Engineer: Which surface does this nanobody cover on its target, an XRE-family helix-turn-helix transcriptional regulator from [Clostridium] aminophilum?

The target is: MNRELDTIGKRIRACRKDMGYSQETLAAMLYMKKTTICRYEKDEHDIPSSIIVDLAKALQTTPNYLLMGESHEDSWEEEVIRILDWIKDPAMRKLAIRQLQCIADMI

The starting binder is: EVQLVESGGGLVQPGGSLRLSCAASGRIDSSYHKGWYRQAPGKGRELVAGIFGSRGNTGYADSVKGRFTISRDNAKNTLYLQMNSLRPEDTAVYYCAFWEAVFIGNYLINLQYWGQGTLVTVSS

This is the structural model for those sequences.
């Protein structure tokens, strides 16, 4: 969805609305006051980096999108392969693959 | 396989009450957010009430605050929505949802379970 979203606060607000959250609901998810969320969305306060990560998680987006407005449309297959490649320990990589198999077997 | 089954929807007069239930057929981690979404014709889906993460703090949409109460019974693996003072604008399909997002490296993985929905109609 393309919008004129040229600030961090505007992107937060757009993501929040896409998730169907009120400002109060988002604030509750983050253990914050509603007024703090309102100020972030208006670009009235600097946002600590840890809060950017928490916001991205709650809004199901990435810190890079919130901070820079950049989004990625990689294929999910390529994304999975890159994640597995980052697991350097072969035993842990095998465990991760087994976890994926367990999820697949649940469907 | 985890499935969510909603019940308790129906036709009710304005000012009435309904209690929605959502039974989960398997174990869902306590870290998941859990809540009730609704979608009225011609509108986007909105979260009306949620119980968030393991801490369990709650949140409500402005339009339902003070009228709706979300709760859960962990022993019965069931999520509830008590809906009081119902209005015609509360008419919608209500969905139970459990969701969580995690990062693996720089990638966000969204994990979610949804029910099939239960219709609530508020009409005189």
């Amino acid at each position: 969805m393309n919008r004129e979203l040229d600030t961090i606060g505007k992107r937060i607000r757009a993501c929040r609305k896409d998730m169907g959250y009120s400002q109060e609901t988002l604030a509750a998810m983050l253990y914050m006051k509603k007024t703090t969320i309102c100020r972030y969305e208006k670009d009235e306060h600097d946002i600590p980096s840890s809060i950017i990560v928490d916001l991205a998680k709650a809004l199901q987006t990435t810190p890079n999108y919130l901070l820079m407005g950049e989004s990625h449309e990689d294929s999910w297959e390529e994304e999975v392969i890159r994640i597995l490649d980052w697991i350097k320990d072969p035993a842990m990589r095998k465990l991760a693959i087994r976890q994926l198999q367990c999820i697949a077997d649940m469907i | 396989e985890v499935q969510l089954v909603e019940s308790g929807g129906g036709l009710v007069q304005p000012g009435g009450s309904l209690r929605l239930s959502c039974a989960a057929s398997g174990r869902i981690d306590s870290s998941y957010h859990k809540g009730w979404y609704r979608q009225a014709p011609g509108k986007g889906r909105e979260l009306v009430a949620g119980i968030f993460g393991s801490r369990g703090n709650t949140g409500y949409a402005d339009s339902v605050k003070g009228r709706f109460t979300i709760s859960r019974d962990n022993a019965k693996n069931t999520l509830y929505l008590q809906m009081n003072s119902l209005r015609p604008e509360d008419t919608a399909v209500y969905y139970c949802a459990f969701w969580e997002a995690v990062f693996i490296g720089n990638y966000l993985i969204n994990l979610q379970y949804w029910g099939q929905g239960t219709l609530v109609t508020v009409s005189s």

Analyst: The binder's framework, CDR1 and CDR2 cover the helix and loops from target Gly20 to Tyr31. CDR3 reaches target Tyr21, the stretch from Lys57 to Pro63, and the helix bearing Glu79 and Ile83. Numbering is sequential along each chain, not by an antibody scheme. All structures and binding effects here come from computation, not measurement.

Engineer: What happens with Phe52 to Asn in CDR2 and Asn110 to His in CDR3?

Analyst: The design ranks far lower than the start, our reference, and cannot be placed reliably. Phe52 had covered target Thr25, Ala28 and Met29, and Asn110 had hydrogen-bonded to target Gln60. Losing either the nonpolar cover or the bond could be responsible.

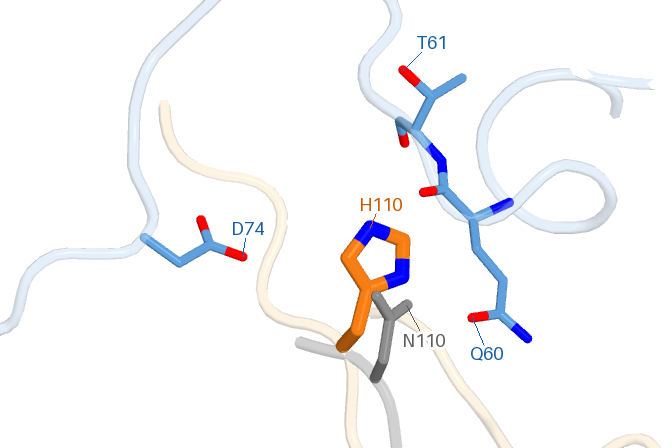
Asn110 to His near target Gln60, Thr61 and Asp74, with the old side chain gray, the new one orange and target residues blue. These views use one predicted model apiece and draw its polar contacts as dashes; a bond that most other predictions lack is treated as absent in the text.

Engineer: And Ile104 to Met in CDR3?

Analyst: The modelled interface improves, making this the reference. Ile104 touched target Ile83, while Met finds no lasting partner. Binder Tyr60 loses a backbone hydrogen bond to target Thr25, but binder Ile109 gains target Arg93 and Ile97, and binder Asn110 forms a backbone hydrogen bond with that arginine. The benefit seems indirect.

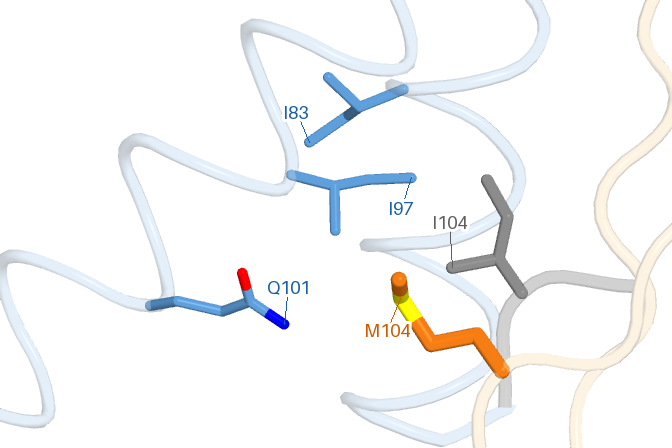
Ile104 to Met, with target Ile83, Ile97 and Gln101.

Engineer: What about Tyr32 to Asp in CDR1 with Gly59 to Ala in CDR2?

Analyst: That ranks far lower, with no dependable binding arrangement. Tyr32 only grazed target Pro90, and Gly59 target Thr25 and Ala28. Such light contacts explain little; the added charge or methyl group may disturb the binder's own shape.

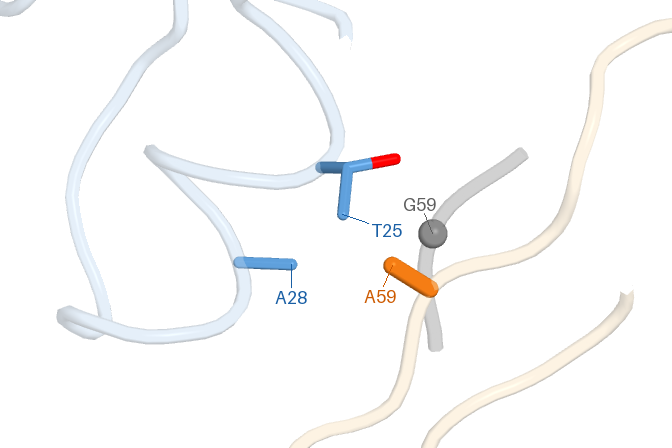
Gly59 to Ala beside target Thr25 and Ala28.

Engineer: How do Trp99 to His and Leu111 to Ile fare in CDR3?

Analyst: They rank far lower, leaving the binder's position uncertain. Trp99 both lay against target Tyr21 and hydrogen-bonded to it, while Leu111 met target Pro90, Arg93 and Lys94. His offers a smaller ring and Ile branches nearer the backbone, so either could spoil the fit.

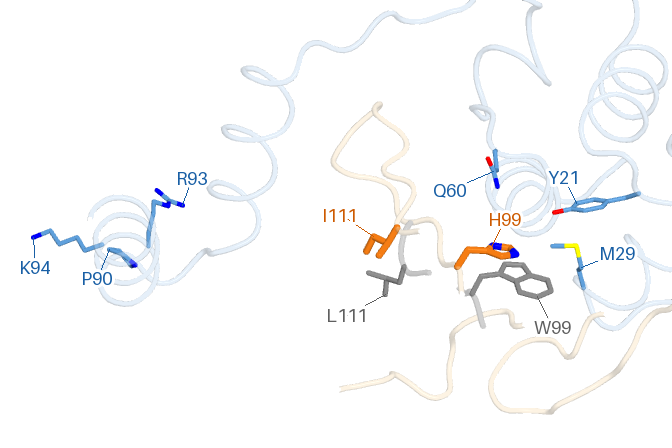
Trp99 to His and Leu111 to Ile, with target Tyr21, Met29, Gln60, Pro90, Arg93 and Lys94.

Engineer: Suppose CDR3 takes Phe103 to Tyr and Gln112 to Ile?

Analyst: The modelled interface deteriorates. Phe103 sat among target Val53, Lys57 and Pro63, whereas Tyr keeps only Lys57. Gln112 brushed target Gln60, Lys88 and Pro90, and Ile brushes just Pro90. A hydroxyl may suit the largely nonpolar site around Phe103 poorly, though the substitutions cannot be separated.

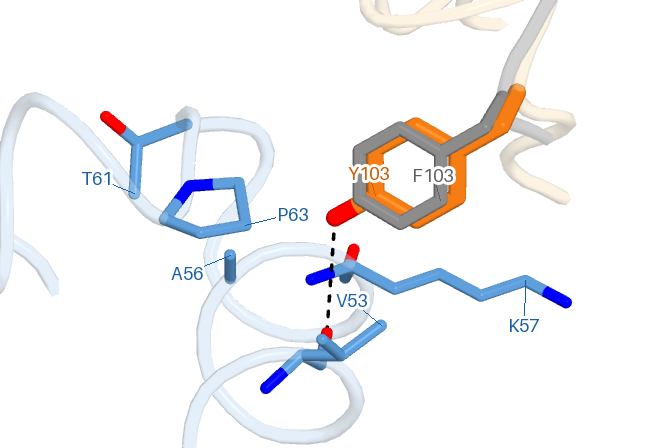
Phe103 to Tyr among target Val53, Ala56, Lys57, Thr61 and Pro63.

Engineer: What does Ala101 to Asp do in CDR3?

Analyst: It ranks far lower, and no trustworthy complex emerges. Ala101 lightly touched target Lys57 and Gln60. A carboxylate near lysine sounds attractive, but there may be too little room for it, or too little water around it.

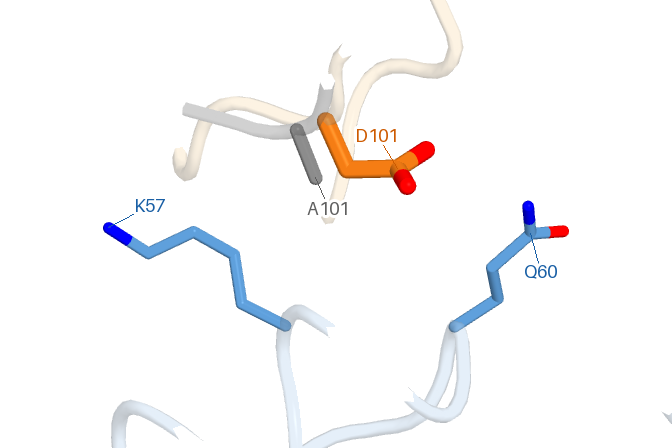
Ala101 to Asp beside target Lys57 and Gln60.

Engineer: And Met104 back to Ile, together with Gln112 to Asn?

Analyst: This ranks higher and becomes the reference. Neither residue at 104 holds a persistent contact here, but Asn112 hydrogen-bonds to target Gln60, which Gln112 only skimmed. The binder shifts: its Tyr107 trades target Glu77 and Ile81 for Glu79, and its Ile109 leaves target Arg93. Asn112 is now the only difference from the start, so it earns the gain over that design, perhaps because the shorter amide is better placed.

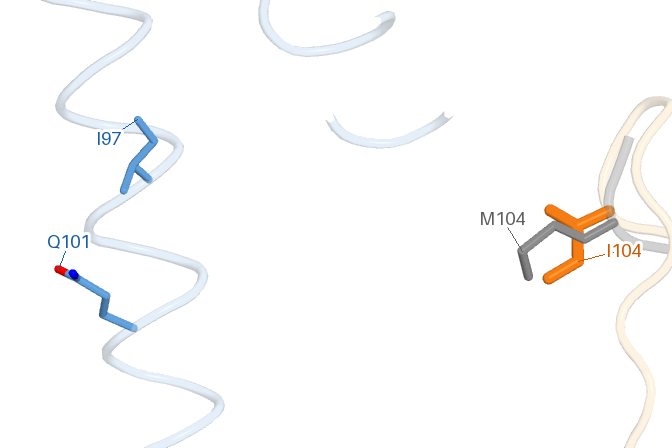
Met104 to Ile, with target Ile97 and Gln101.

Engineer: How does CDR3 respond to Leu108 to Pro?

Analyst: The ranking is about the same, and the reference stays. Leu108 rested on target Gln60 and Thr61; Pro meets target Thr62 instead. The new contact may offset the old ones.

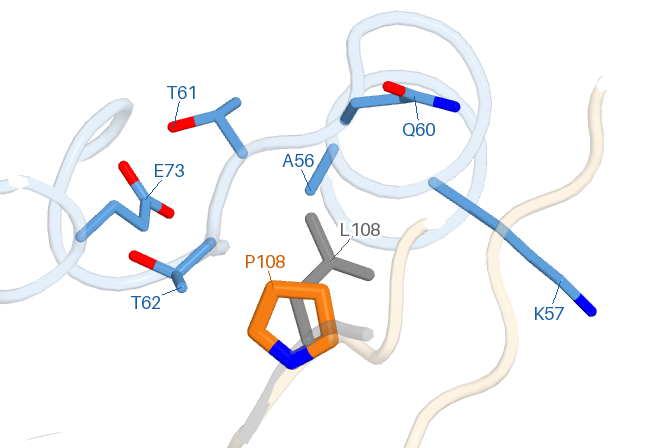
Leu108 to Pro near target Gln60, Thr61 and Thr62.

Engineer: What of Glu100 to Ser with Tyr107 to Trp, also in CDR3?

Analyst: The pair ranks lower. Position 100 skims target Gln60 either way. Tyr107 touched and hydrogen-bonded to target Glu79, while Trp lies against target Glu78 and Ile81. The binder moves and gains contacts, including its Ile104 with target Asp85, but its Asp62 loses a salt bridge to target Lys34. The lost polar pairings may matter more, though neither substitution is isolated.

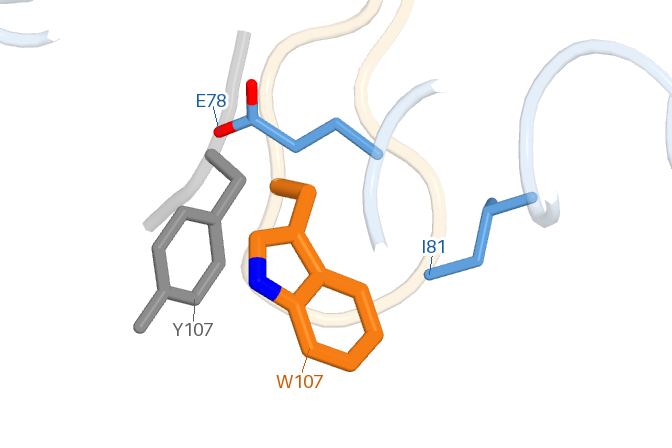
Tyr107 to Trp near target Glu78 and Ile81, with the old binder overlaid on the new pose.

Engineer: What if Leu108 to Pro comes with Thr58 to Ile in CDR2?

Analyst: The design holds roughly level and is not adopted. Pro again exchanges target Gln60 and Thr61 for Thr62, and Ile, like Thr, only grazes target Ala28. The pose moves and binder Tyr107 stops resting on target Glu79. Since Pro alone is also neutral, Thr58's hydroxyl looks dispensable.

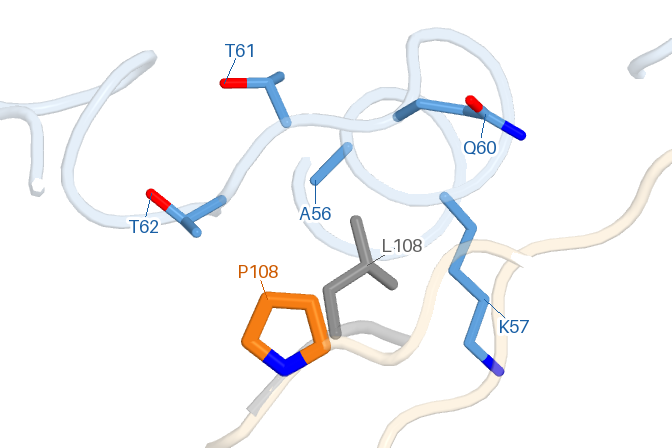
Leu108 to Pro, with target Ala56, Lys57, Gln60, Thr61 and Thr62.

Engineer: How about Arg55 to Met in CDR2?

Analyst: Here the modelled interface deteriorates. Both side chains lie against target Tyr31, but binder Leu47 loses target Thr25 and binder Phe103 loses target Lys57. Arginine's flat, charged tip may suit the aromatic ring better and help seat the whole binder.

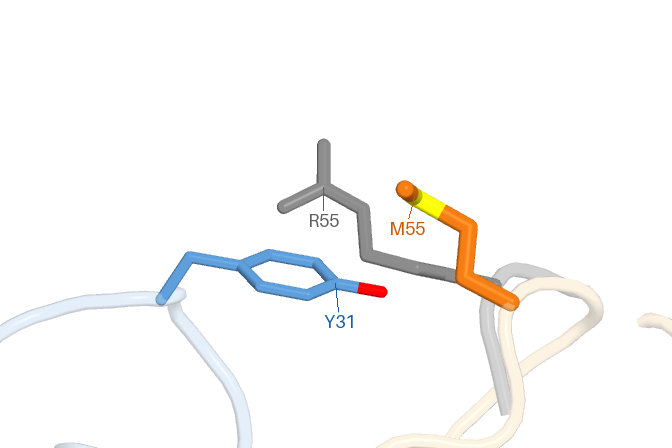
Arg55 to Met beside target Tyr31.

Engineer: And Thr58 to Tyr?

Analyst: It ranks lower. Tyr still only brushes target Ala28, while binder Leu47 comes away from target Thr25 and binder Tyr107 from target Glu79. With Ile tolerated, this position may prefer a compact, branched side chain, but its own contact does not explain the drop.

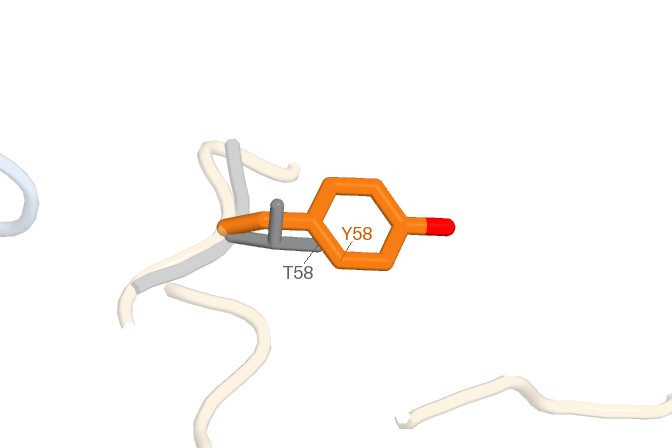
Thr58 to Tyr, with the old binder overlaid on the new pose and no target residue near enough to draw.

Engineer: Does reversing a charge, Glu100 to Lys, matter?

Analyst: The ranking hardly moves, so the reference stands. Both residues merely skim target Gln60. The pose shifts, and binder Tyr107 exchanges target Glu79 for Glu77, Glu78 and Ile81. Charge at 100 seems unimportant, and that tyrosine apparently has alternative resting places.

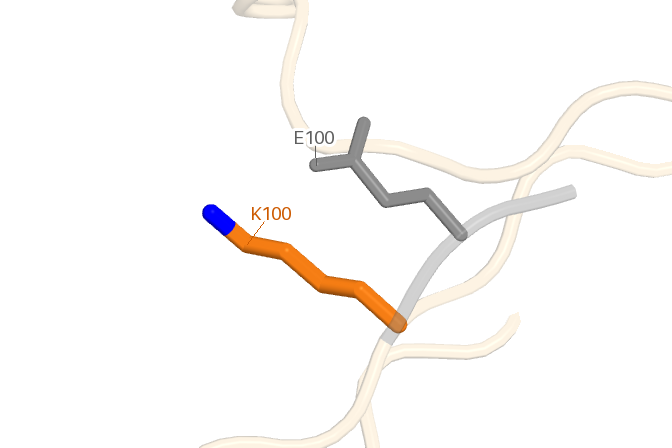
Glu100 to Lys, with no target residue close enough to show.

Engineer: What comes of Ala101 to Val?

Analyst: The modelled interface deteriorates sharply. Ala touched target Lys57; Val adds target Gln60, and the binder shifts. Despite gains at target Ser22 and Ala56, binder Tyr37 loses its hydrogen bond to the target's Met19 backbone, binder Trp99 stops lying against target Tyr21, and binder Asn110 against target Gln60. Together with Asp, this suggests that extra bulk here displaces more valuable contacts.

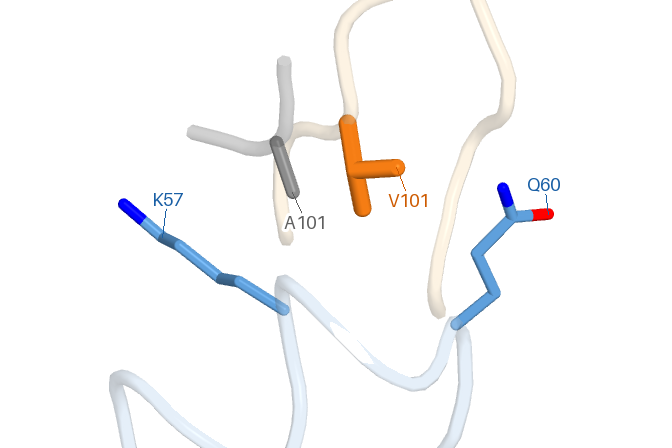
Ala101 to Val beside target Lys57 and Gln60.

Engineer: And Tyr107 to Arg?

Analyst: That design ranks lower. Arg replaces tyrosine's hydrogen bond and contact at target Glu79 with a salt bridge to target Glu78 and a contact with Glu77. As the pose moves, binder Leu47 loses target Thr25 and binder Asn57 loses contact with target Tyr31. Matching this acidic patch's charge apparently fails to repay those losses.

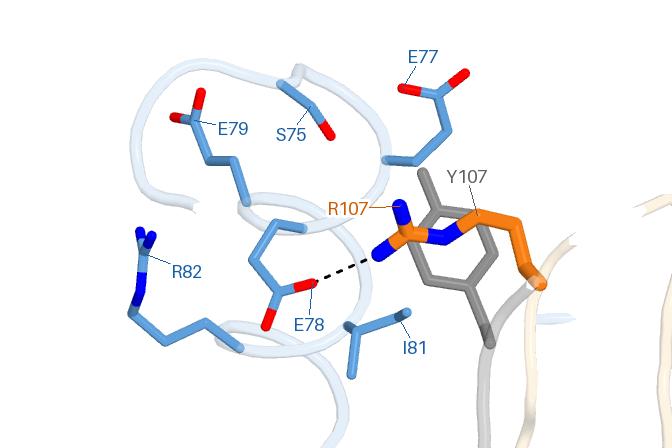
Tyr107 to Arg near target Glu77, Glu78, Glu79, Ile81 and Arg82.

Engineer: Where does Leu108 to Val land?

Analyst: About level, leaving the reference unchanged. Val keeps target Thr61 and swaps Gln60 for Thr62, while binder Phe103 gains target Ala56. As with Pro, this loop surface seems to accept different nonpolar shapes.

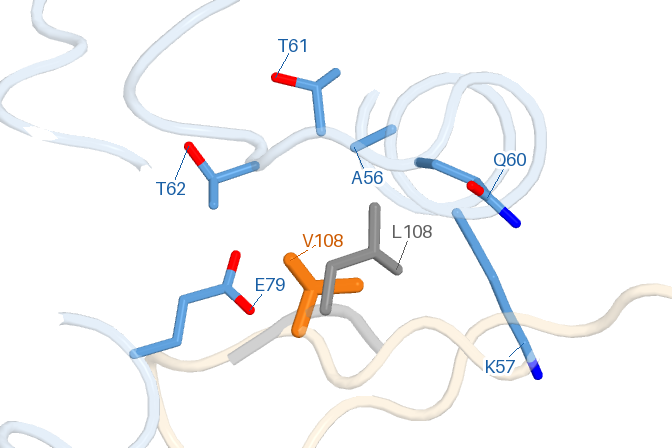
Leu108 to Val near target Gln60, Thr61 and Thr62.

Engineer: What about Val102 to Thr in CDR3?

Analyst: It ranks higher and becomes the reference. Val had no stable partner, and Thr just brushes target Lys57. Binder Ala101, Phe103 and Asn106 gain target Gln60, Ala56 and Asn64 respectively, while binder Asn110 rests less closely on Gln60. A polar group of similar size may suit an exposed position and let the loop settle.

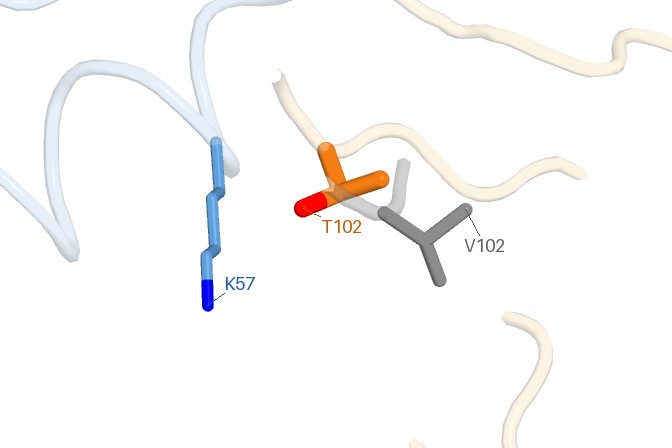
Val102 to Thr beside target Lys57.

Engineer: Which design is best overall?

Analyst: That one, carrying Val102 to Thr and Gln112 to Asn. It ranks far higher than the start, with moderate confidence in its predicted interface.

Its sequence is: EVQLVESGGGLVQPGGSLRLSCAASGRIDSSYHKGWYRQAPGKGRELVAGIFGSRGNTGYADSVKGRFTISRDNAKNTLYLQMNSLRPEDTAVYYCAFWEATFIGNYLINLNYWGQGTLVTVSS

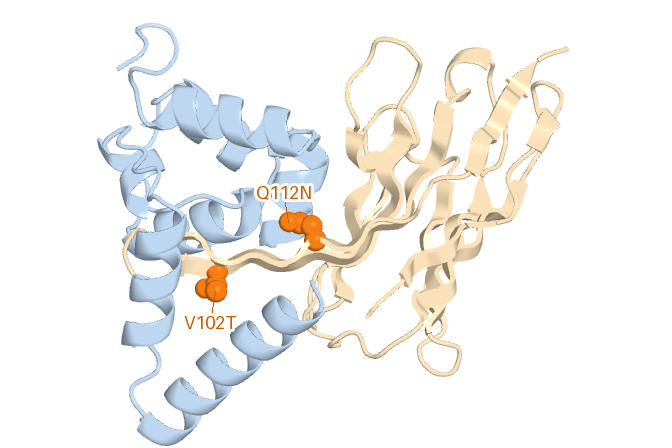
The whole final complex, target pale blue and binder pale orange, with side chains that differ from the start as orange spheres.

Engineer: So what does this target want from a binder?

Analyst: The predictions favor nonpolar cover with well-placed hydrogen bonds. Binder Trp99 meets target Tyr21, Phe52 covers target Ala28 and Met29, and Phe103 sits among target Val53, Ala56, Lys57 and Pro63, though these aromatics are only tested in paired substitutions. The binder's framework adds hydrogen bonds from Tyr37 and Leu47 to the target backbone, and salt bridges from Asp62 and Lys65 to target Lys34 and Glu24.

They also favor binder Arg55 against target Tyr31, the short amides of Asn110 and Asn112 bonding to target Gln60, and polar Thr at 102. Binder Tyr107, now against target Arg82, is preferred to Arg, while 100 and 108 allow some variety. The things to avoid in the binder are extra bulk at 101, a large ring at 58, and new contacts that come at the cost of its seating along target Met19 to Tyr31.